The target was a YheU family protein from Planctomycetota.

Target sequence (residues given without a prefix): MKIPHTQVSAEALRAIVEEFVTRDGTDYTHVAQRISDVYGLLKTGDAELHFDAETNSCNIVMRST

Starting antibody Fv (heavy chain H: and light chain L:, each numbered sequentially): VH: EVKLVESGGDLVKPGGSLKLSCAASGFTFSSYLMSWVRQTPDKRLEWVATINRDGSNTYYPDSVKGRFTISRDNAKNTLYLQMSSLKSEDTAMYYCARDDKGKAFIYEYWGQGTTVTVSS VL: DIELTQSPSSLTVTAGEKVTMSCKSSQSLYDEVIRKNELTWYQQKPGQPPKLLIYWASNRASGVPDRFTGSGSGRDFTLTISSVQAEDLAVYYCQNDDTIPITFGAGTKLELK

Here is the predicted structure of the unmutated complex.
């Protein structure tokens, strides 16, 4: 199930994006820039939010062409 | 046997409030997303609200957003719909539905419904 | 919002006939991530709640007779009943489960002569 990123609160969206960019624990890049890049991908539709019933949560998924 | 029983439907005036309940049995309630779906007098089906397993996520169409609140009490196996600022277009049969475990927003089981009438 | 257009609005047929009904979506319902067409069919008999019939366009729900067949992809979907029985008297609804808001078609009413 796709969830439009405009259908979640700014706080919920920030939490989802922060979890996504910090998930693997790498500290080689600037977290703020990675967050900004993901917001940009959501705006262009190159990434989307997907509700996963197994994890009971929204995940960021890269849209394939 | 999966069983969903809605209650709390009533005749109310425009601008009024009402709380619907859905008692669930025959399955592990806390393991499923739950939804409210309504059927208007012209027989059209309209999605009203969905809540995830622990209640941390809720979803609404624009037509009810800000007026309706879905909630659940997993200890009591009960789903709720708090309705406020009711309008005549909210007149419908309200169904409690269990989403499929692996396919969210597919309604595998439905209750018998409870009727809400909003009339002057 | 995804708009679903069902046709015809009603059908009257004789028991044993083959019935075909259409659901057309304003947008593709193919989900590229899960690789499924996210269209669902429900059956609603008089005085009863809707009952799940078909999910992911073509998969029969548990206990649904094999005379019911869902087909189609993208924007165009079909429900077929190969040999209509008296108990198939119902309204049939399609549903978008691809994205929110969740939307339904207006229904196709099946009646017997």
């Amino acid at each position: 199930m796709k969830i439009p990123h405009t259908q979640v609160s700014a706080e919920a969206l920030r939490a989802i994006v922060e979890e996504f960019v910090t998930r693997d624990g790498t500290d080689y890049t600037h977290v703020a820039q990675r967050i900004s890049d993901v917001y940009g991908l959501l705006k262009t539709g190159d990434a989307e939010l997907h509700f996963d019933a197994e994890t009971n949560s929204c995940n960021i998924v890269m849209r394939s062409t | 046997e999966v069983k969903l029983v809605e209650s709390g439907g009533d005749l109310v005036k425009p601008g009024g409030s009402l709380k619907l309940s859905c008692a669930a049995s025959g399955f592990t309630f806390s393991s499923y997303l739950m939804s409210w779906v309504r059927q208007t007098p012209d027989k059209r089906l309209e999605w009203v609200a969905t809540i995830n397993r622990d209640g941390s996520n809720t979803y609404y169409p624009d037509s009810v957003k800000g007026r309706f609140t879905i909630s659940r009490d997993n200890a009591k196996n009960t789903l709720y719909l708090q309705m406020s600022s009711l309008k005549s277009e909210d007149t419908a049969m309200y169904y409690c539905a269990r989403d499929d475990k692996g396919k969210a927003f597919i309604y595998e089981y439905w209750g018998q419904g409870t009727t809400v009438t909003v009339s002057s | 919002d995804i708009e679903l257009t069902q046709s015809p609005s009603s059908l009257t047929v004789t028991a044993g006939e083959k019935v075909t009904m259409s659901c057309k979506s304003s947008q593709s319902l193919y989900d590229e991530v899960i690789r499924k067409n996210e269209l669902t069919w429900y059956q609603q008999k008089p005085g009863q709640p809707p009952k799940l019939l078909i999910y992911w366009a073509s998969n029969r729900a548990s206990g649904v007779p094999d005379r019911f067949t869902g087909s189609g992809s993208g924007r165009d979907f079909t429900l077929t009943i190969s040999s209509v029985q008296a108990e198939d008297l119902a309204v049939y609804y399609c549903q978008n489960d691809d994205t929110i808001p969740i939307t339904f078609g207006a229904g196709t009413k099946l009646e017997l002569k």

Every structure, and every gain, loss or lack of effect described here, was computed rather than measured.

## Variant 1

With H:p.Leu33Trp in CDR-H1 and L:p.Ile100Leu in CDR-L3, predicted affinity fell. Neither the starting Fv nor this variant could be placed reliably on the target, so contacts offered no explanation. The starting Fv remained the parent.

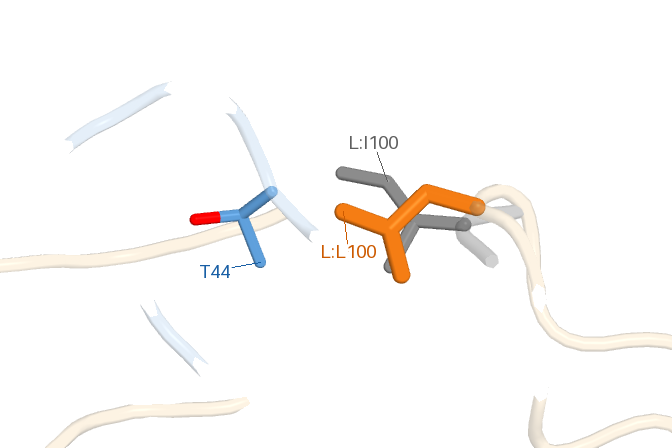
L:p.Ile100Leu near target Thr44, with the old binder overlaid on the new pose and, as in all close-ups, the old side chain gray, the new one orange and target residues blue. Throughout, dashed lines are the polar contacts of just the one model drawn; the text goes by what most predictions agree on, which may be fewer bonds.

## Variant 2

Combining H:p.Leu33Trp with H:p.Asp100Ala and H:p.Ile106Val in CDR-H3 gave a poorer predicted binder. It enlarged one side chain and trimmed two, removing a charge, but the binding mode stayed unresolved and the substitutions were dropped.

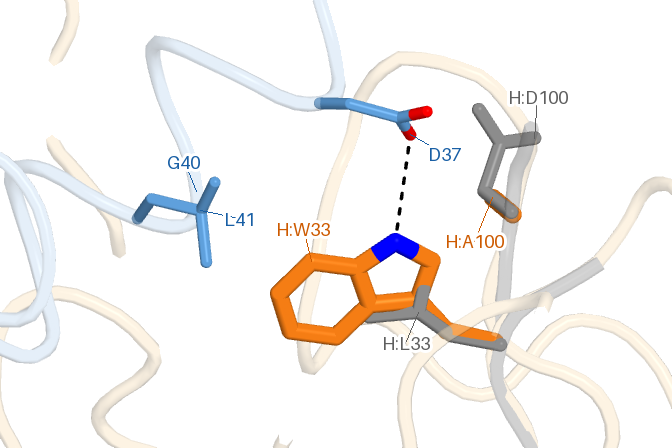
H:p.Leu33Trp and H:p.Asp100Ala near target Asp37, Gly40 and Leu41.

## Variant 3

H:p.Leu33Trp, H:p.Ile106Val and the CDR-L3 substitution L:p.Asp98Gln were together predicted to be harmful. Again there was no dependable model of the complex. All the variants so far shared H:Trp33, but none tested it alone, and the parent was unchanged.

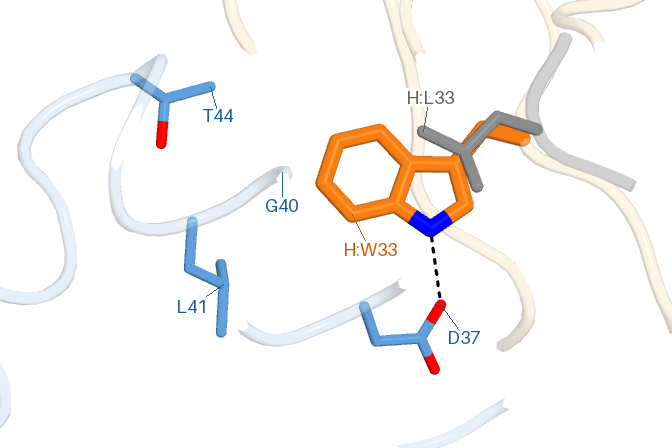
H:p.Leu33Trp near target Asp37, Gly40, Leu41 and Thr44.

## Variant 4

H:p.Arg53Asp in CDR-H2, with L:p.Asp98Gln and L:p.Ile100Leu, raised predicted affinity greatly. A well-defined complex emerged, and this variant became the parent.

H:Asp53 lay against Asn56, on a target strand, and hydrogen-bonded to it. L:Gln98 made a main-chain hydrogen bond with the backbone of Lys2, while L:Leu100 nestled among Met1, Ile3, Pro4 and Gln7, a largely nonpolar N-terminal patch suited to an aliphatic side chain. Both light-chain substitutions had appeared in poorer variants, though separately and alongside H:Trp33, so the gain could only be credited to the set.

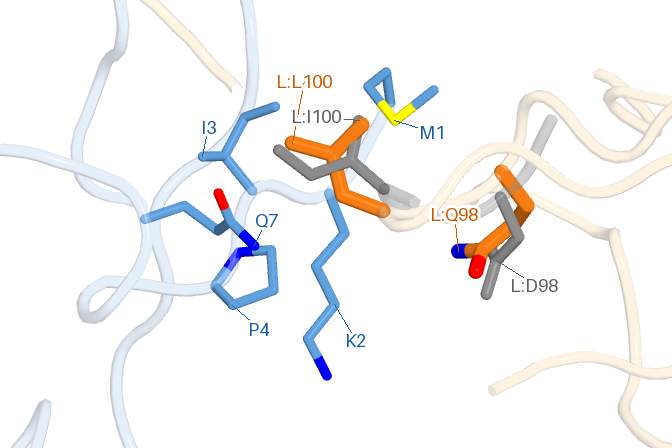
L:p.Ile100Leu and L:p.Asp98Gln beside target Met1, Lys2, Ile3, Pro4 and Gln7.

## Variant 5

Predicted affinity fell steeply with H:p.Tyr59Asp, L:p.Asp97Ser and L:p.Leu100Trp. The complex lost its definition. In the parent, H:Tyr59 of CDR-H2 rested on Ile3 and Val8, L:Asp97 grazed Met1, and L:Leu100 covered the N-terminal patch. A carboxylate facing nonpolar residues and a bulky indole in the leucine's place were both plausible causes. The parent was kept.

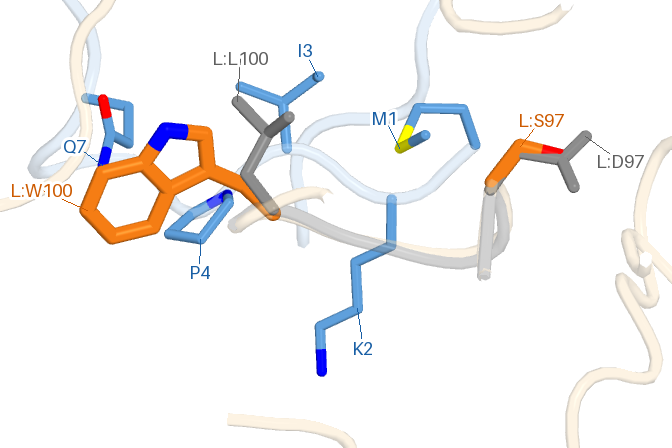
L:p.Leu100Trp and L:p.Asp97Ser overlaid on the parent's pose, with target Met1 to Pro4 and Gln7.

## Variant 6

The pair H:p.Leu33Trp and H:p.Tyr59Leu was expected to be a much weaker binder. H:Leu33 had contacted Phe51 and Asn56, and H:Tyr59 had met Ile3 and Val8. Both positions stayed hydrophobic, yet no reliable placement survived, suggesting that shape mattered as well. The variant was set aside.

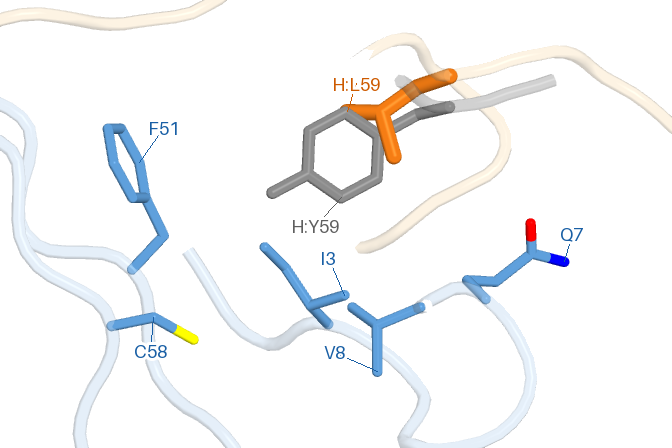
H:p.Tyr59Leu among target Ile3, Gln7, Val8, Phe51 and Cys58.

## Variant 7

Introducing H:p.Asp53Lys and L:p.Gln98Glu decreased predicted affinity. L:Glu98 kept the backbone bond to Lys2 and added packing and a salt bridge with it. However, H:Lys53 lay against Asn56 without the aspartate's hydrogen bond, and H:Leu33 lost its contact with that residue. The losses at Asn56 may have outweighed an exposed ion pair, which often contributes little in water. The parent stood.

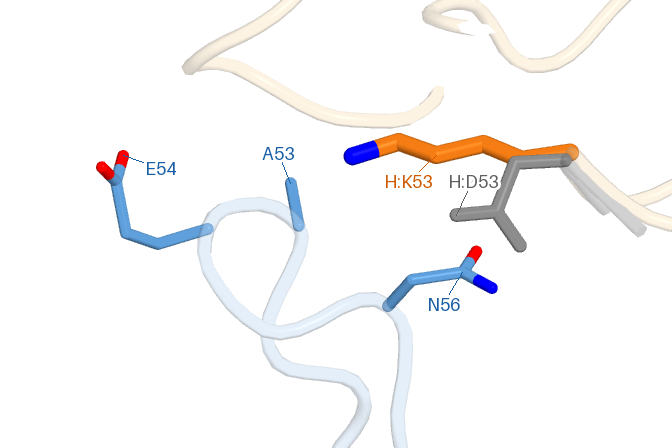
H:p.Asp53Lys near target Ala53, Glu54 and Asn56.

## Variant 8

H:p.Leu33Trp, H:p.Asn57Leu and H:p.Tyr59Leu produced a better predicted binder, which became the parent. H:Trp33 retained the Phe51 contact, reached Ser57 and hydrogen-bonded to the Asn56 backbone, as an indole can and leucine's side chain cannot. In CDR-H2, H:Asn57 had only brushed Ala12, whereas H:Leu57 sat against Val8. There were costs: H:Leu59 merely skimmed Ile3, Gln7 and Val8, H:Asp53 let go of Asn56, and H:Phe105 left Ile3.

The only difference from variant 6 was H:Leu57, so it accounted for the rescue in this background. It probably supplied the nonpolar cover for Val8 that went with H:Tyr59.

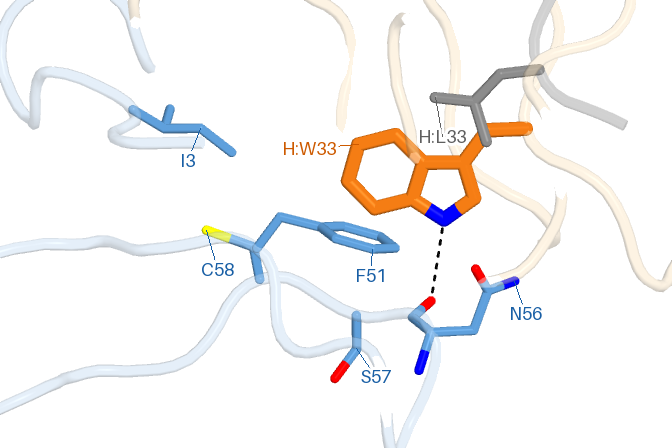
H:p.Leu33Trp with target Ile3, Phe51, Asn56, Ser57 and Cys58.

## Variant 9

Together, H:p.Leu59Arg, H:p.Lys101Arg and L:p.Asp31Asn were predicted to be very harmful. The Fv no longer had a clear position on the target. L:Asp31, in CDR-L1, had hydrogen-bonded to the Met1 backbone and to His50, against which it also lay, and a neutral amide might have served less well there. H:Lys101 had only grazed Asn56, but arginine at H:59 brought charge close to Ile3 and Val8. The causes could not be separated, and nothing was retained.

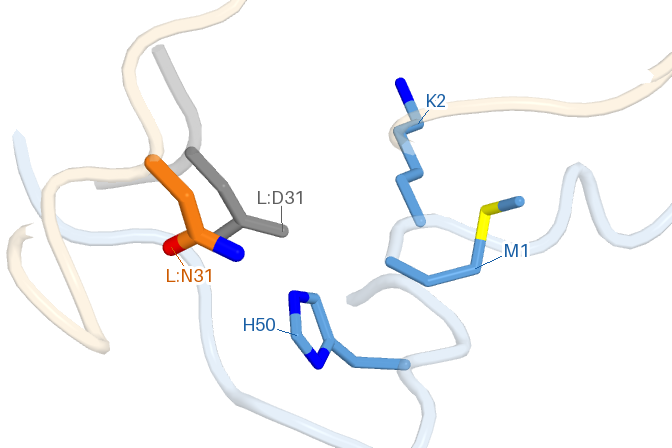
L:p.Asp31Asn overlaid on the parent's pose, with target Met1, Lys2 and His50.

## Variant 10

Predicted affinity dropped sharply on adding H:p.Asp53Lys, H:p.Leu59Tyr and H:p.Ile106Val. The docking became uncertain, although H:Asp53 and H:Ile106 had made no persistent contact and H:Leu59 only light ones. Contacts therefore explained little. The tyrosine that had served earlier may have fitted less well beside H:Trp33 and H:Leu57. The parent was retained.

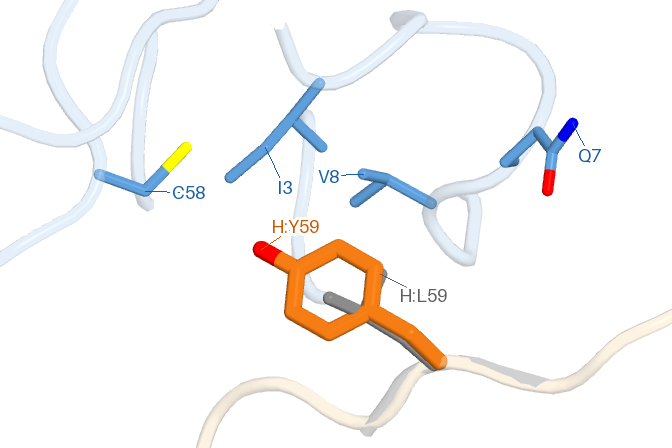
H:p.Leu59Tyr overlaid on the parent's pose, with target Ile3, Gln7, Val8 and Cys58.

## Variant 11

The CDR-H3 substitutions H:p.Lys101Thr, H:p.Gly102Lys and H:p.Phe105Leu left predicted affinity essentially unchanged. H:Thr101 gave up a faint contact with Asn56, and H:Lys102 brushed only Ala53 where the glycine had also grazed Phe51 and Asn56. H:Leu105 met Met1 as the phenylalanine had, suggesting that a hydrophobic side chain sufficed without an aromatic ring. With no gain, the parent stayed.

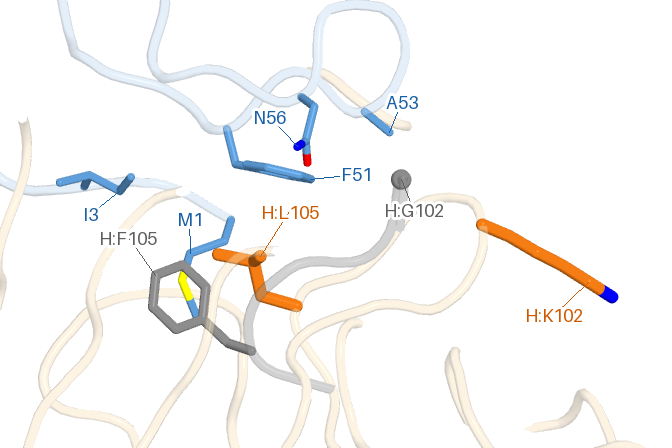
H:p.Phe105Leu and H:p.Gly102Lys with target Met1, Ile3, Phe51, Ala53 and Asn56.

## Variant 12

L:p.Glu38Phe, L:p.Asp97Trp and L:p.Leu100Gln made a far poorer predicted binder. No trustworthy complex remained. All three positions had bordered Met1: L:Glu38 of CDR-L1 hydrogen-bonded to its backbone, L:Asp97 touched it lightly, and L:Leu100 covered it along with Pro4 and Gln7. Replacing acids with large aromatics, and the leucine with an amide, probably mismatched both the polar and nonpolar parts of this site. The variant was discarded.

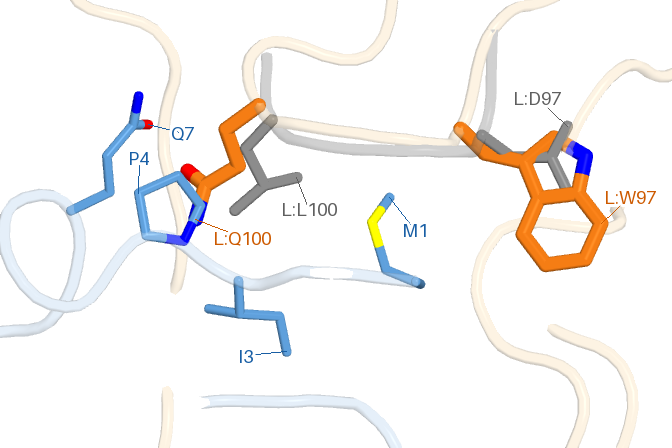
L:p.Leu100Gln and L:p.Asp97Trp overlaid on the parent's pose, with target Met1, Ile3, Pro4 and Gln7.

## Variant 13

With H:p.Asp100Ala and H:p.Ile106Val, predicted affinity increased, and this variant became the parent. Neither position contacted the target consistently before or after, but H:Trp33 gained a contact with Ile3. An indirect effect through the shape or charge of CDR-H3 seemed likely. The same pair had been part of the poorer variant 2, so its value apparently depended on the rest of the Fv.

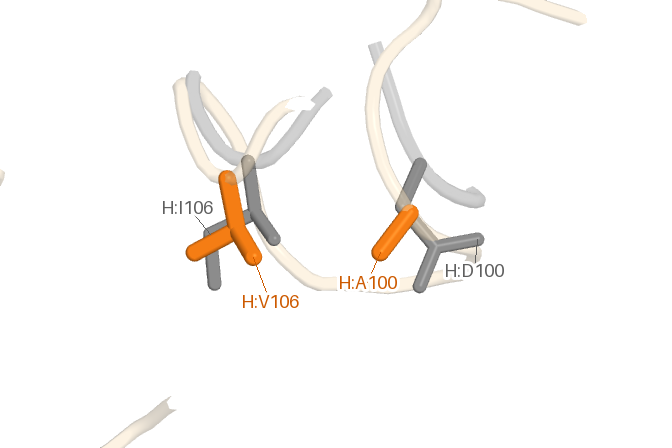
H:p.Asp100Ala and H:p.Ile106Val, with no target residue near enough to be drawn.

## Variant 14

A variant carrying H:p.Leu59Tyr, H:p.Phe105Leu and L:p.Gln98Tyr was expected to bind far more weakly. Locally it looked sound: H:Tyr59 pressed against Ile3 and Gln7, H:Leu105 kept Met1, and L:Tyr98 kept the Lys2 backbone bond. H:Ala104 and L:Thr99 even gained contacts with Met1 and Lys2, respectively.

However, H:Trp33 lost Ile3, and both it and H:Ser31 lost their hydrogen bonds to Asn56. Since H:Leu105 had been tolerated in variant 11, the tyrosines were the likelier cause, perhaps by displacing CDR-H1. The parent was kept.

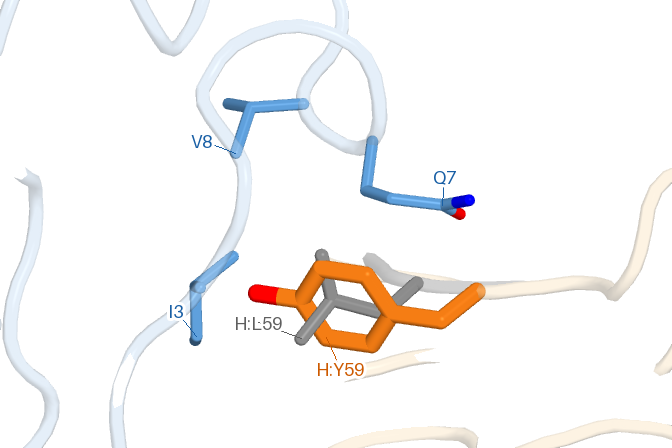
H:p.Leu59Tyr beside target Ile3, Gln7 and Val8.

## Variant 15

Predicted affinity fell with H:p.Asp53Glu and the CDR-L1 substitution L:p.Val33Ile. The longer H:Glu53 hydrogen-bonded to Asn56, which the aspartate had only grazed, and the H:Gly102 backbone bonded to it too. L:Ile33 lay against His50 as the valine had. Yet the bond from H:Ser31 to Asn56 and the contact of H:Trp33 with Ile3 disappeared. The new bonds apparently did not repay the disturbance to CDR-H1, and the parent stood.

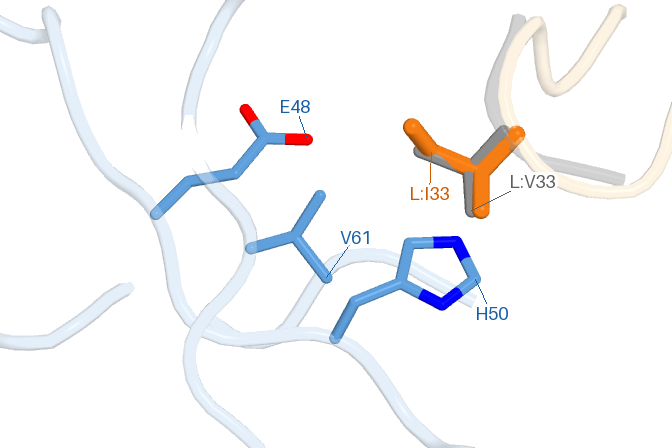
L:p.Val33Ile with target Glu48, His50 and Val61.

## Variant 16

L:p.Gln98Phe and L:p.Leu100Trp caused a large decrease in predicted affinity. L:Phe98 kept the Lys2 backbone bond and added packing there. L:Trp100 also bonded to that backbone and retained Pro4 and Gln7, but lost Met1. Elsewhere H:Leu59 gained packing with Ile3 and H:Phe105 with Phe51, while H:Ser31 parted from Asn56, H:Trp33 from Ile3, and L:Glu32 from its salt-bridge partner Arg63. The bulkier CDR-L3 seemed to have shifted the whole interface, and it was not adopted.

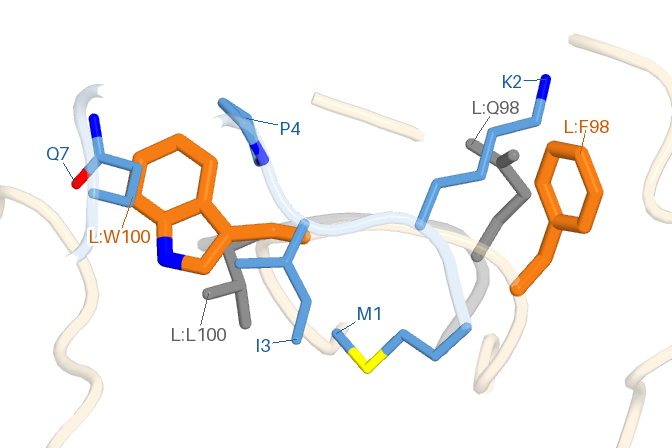
L:p.Leu100Trp and L:p.Gln98Phe with target Met1 to Pro4 and Gln7.

## Variant 17

The combination of H:p.Leu57Gln, H:p.Phe105Tyr and L:p.Asp31Trp was predicted to be strongly harmful. The binding mode became indeterminate. It put an amide where H:Leu57 had covered Val8, added a hydroxyl to the ring against Met1, and removed the carboxylate linking the Met1 backbone with His50. Any of these could have contributed, and the parent was unchanged.

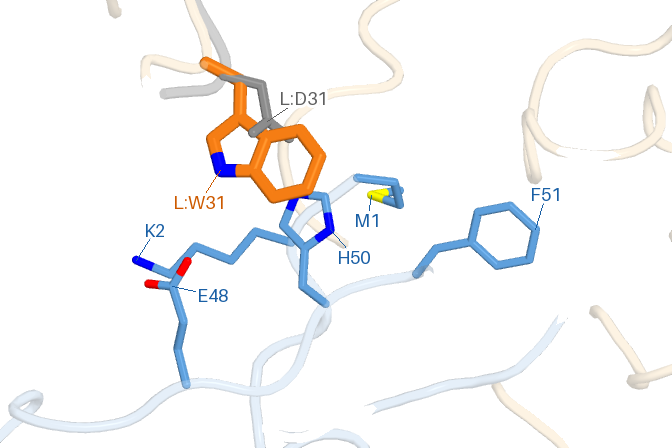
L:p.Asp31Trp overlaid on the parent's pose, with target Met1, Lys2, Glu48, His50 and Phe51.

## The final design and the target's preferences

Variant 13 was the best overall, a far stronger predicted binder than the starting Fv, with a confidently modelled interface. It carried H:p.Leu33Trp, H:p.Arg53Asp, H:p.Asn57Leu, H:p.Tyr59Leu, H:p.Asp100Ala, H:p.Ile106Val, L:p.Asp98Gln and L:p.Ile100Leu.

Final sequence: VH: EVKLVESGGDLVKPGGSLKLSCAASGFTFSSYWMSWVRQTPDKRLEWVATINDDGSLTLYPDSVKGRFTISRDNAKNTLYLQMSSLKSEDTAMYYCARDAKGKAFVYEYWGQGTTVTVSS VL: DIELTQSPSSLTVTAGEKVTMSCKSSQSLYDEVIRKNELTWYQQKPGQPPKLLIYWASNRASGVPDRFTGSGSGRDFTLTISSVQAEDLAVYYCQNDQTLPITFGAGTKLELK

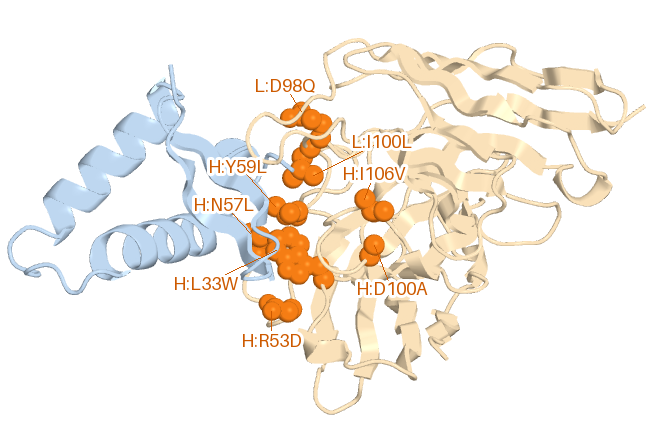
The final complex, with the target pale blue, the binder pale orange and side chains that differ from the start as orange spheres.

The predictions favored a binder that held both the target's N-terminal segment and its strands around His50, Phe51 and Asn56. At the N-terminus they favored leucine at L:100 against Met1, Pro4 and Gln7, further hydrophobic cover for Met1 from H:105 and L:Ile102, and leucine at H:57 against Val8. Polar groups completed the grip: the acids L:Asp31 and L:Glu38 bonded to the Met1 backbone, L:Gln98 and L:Thr99 to the Lys2 backbone, and framework H:Lys65 to Gln7.

On the strands, the favored arrangement had H:Trp33 spanning Phe51, Ser57 and nearby Ile3 and, like H:Ser31, hydrogen-bonding to Asn56. The tryptophan appeared in improved designs only with leucines at H:57 and H:59. H:Ala104 met Phe51, L:Asp31 and L:Val33 met His50, and L:Glu32 paired with Arg63 in a loop. Aspartate at H:53 and the smaller H:Ala100 and H:Val106 were favored despite little direct contact.

The things to avoid came from combined substitutions and were less certain individually: aromatic bulk at L:98 or L:100, polar replacements for the leucines at H:57 and L:100, charge at H:59 or tyrosine there once H:Trp33 and H:Leu57 were present, and loss of the acids around Met1. Above all, the predictions did not reward new local contacts that came at the expense of CDR-H1's hold on Asn56 and Ile3.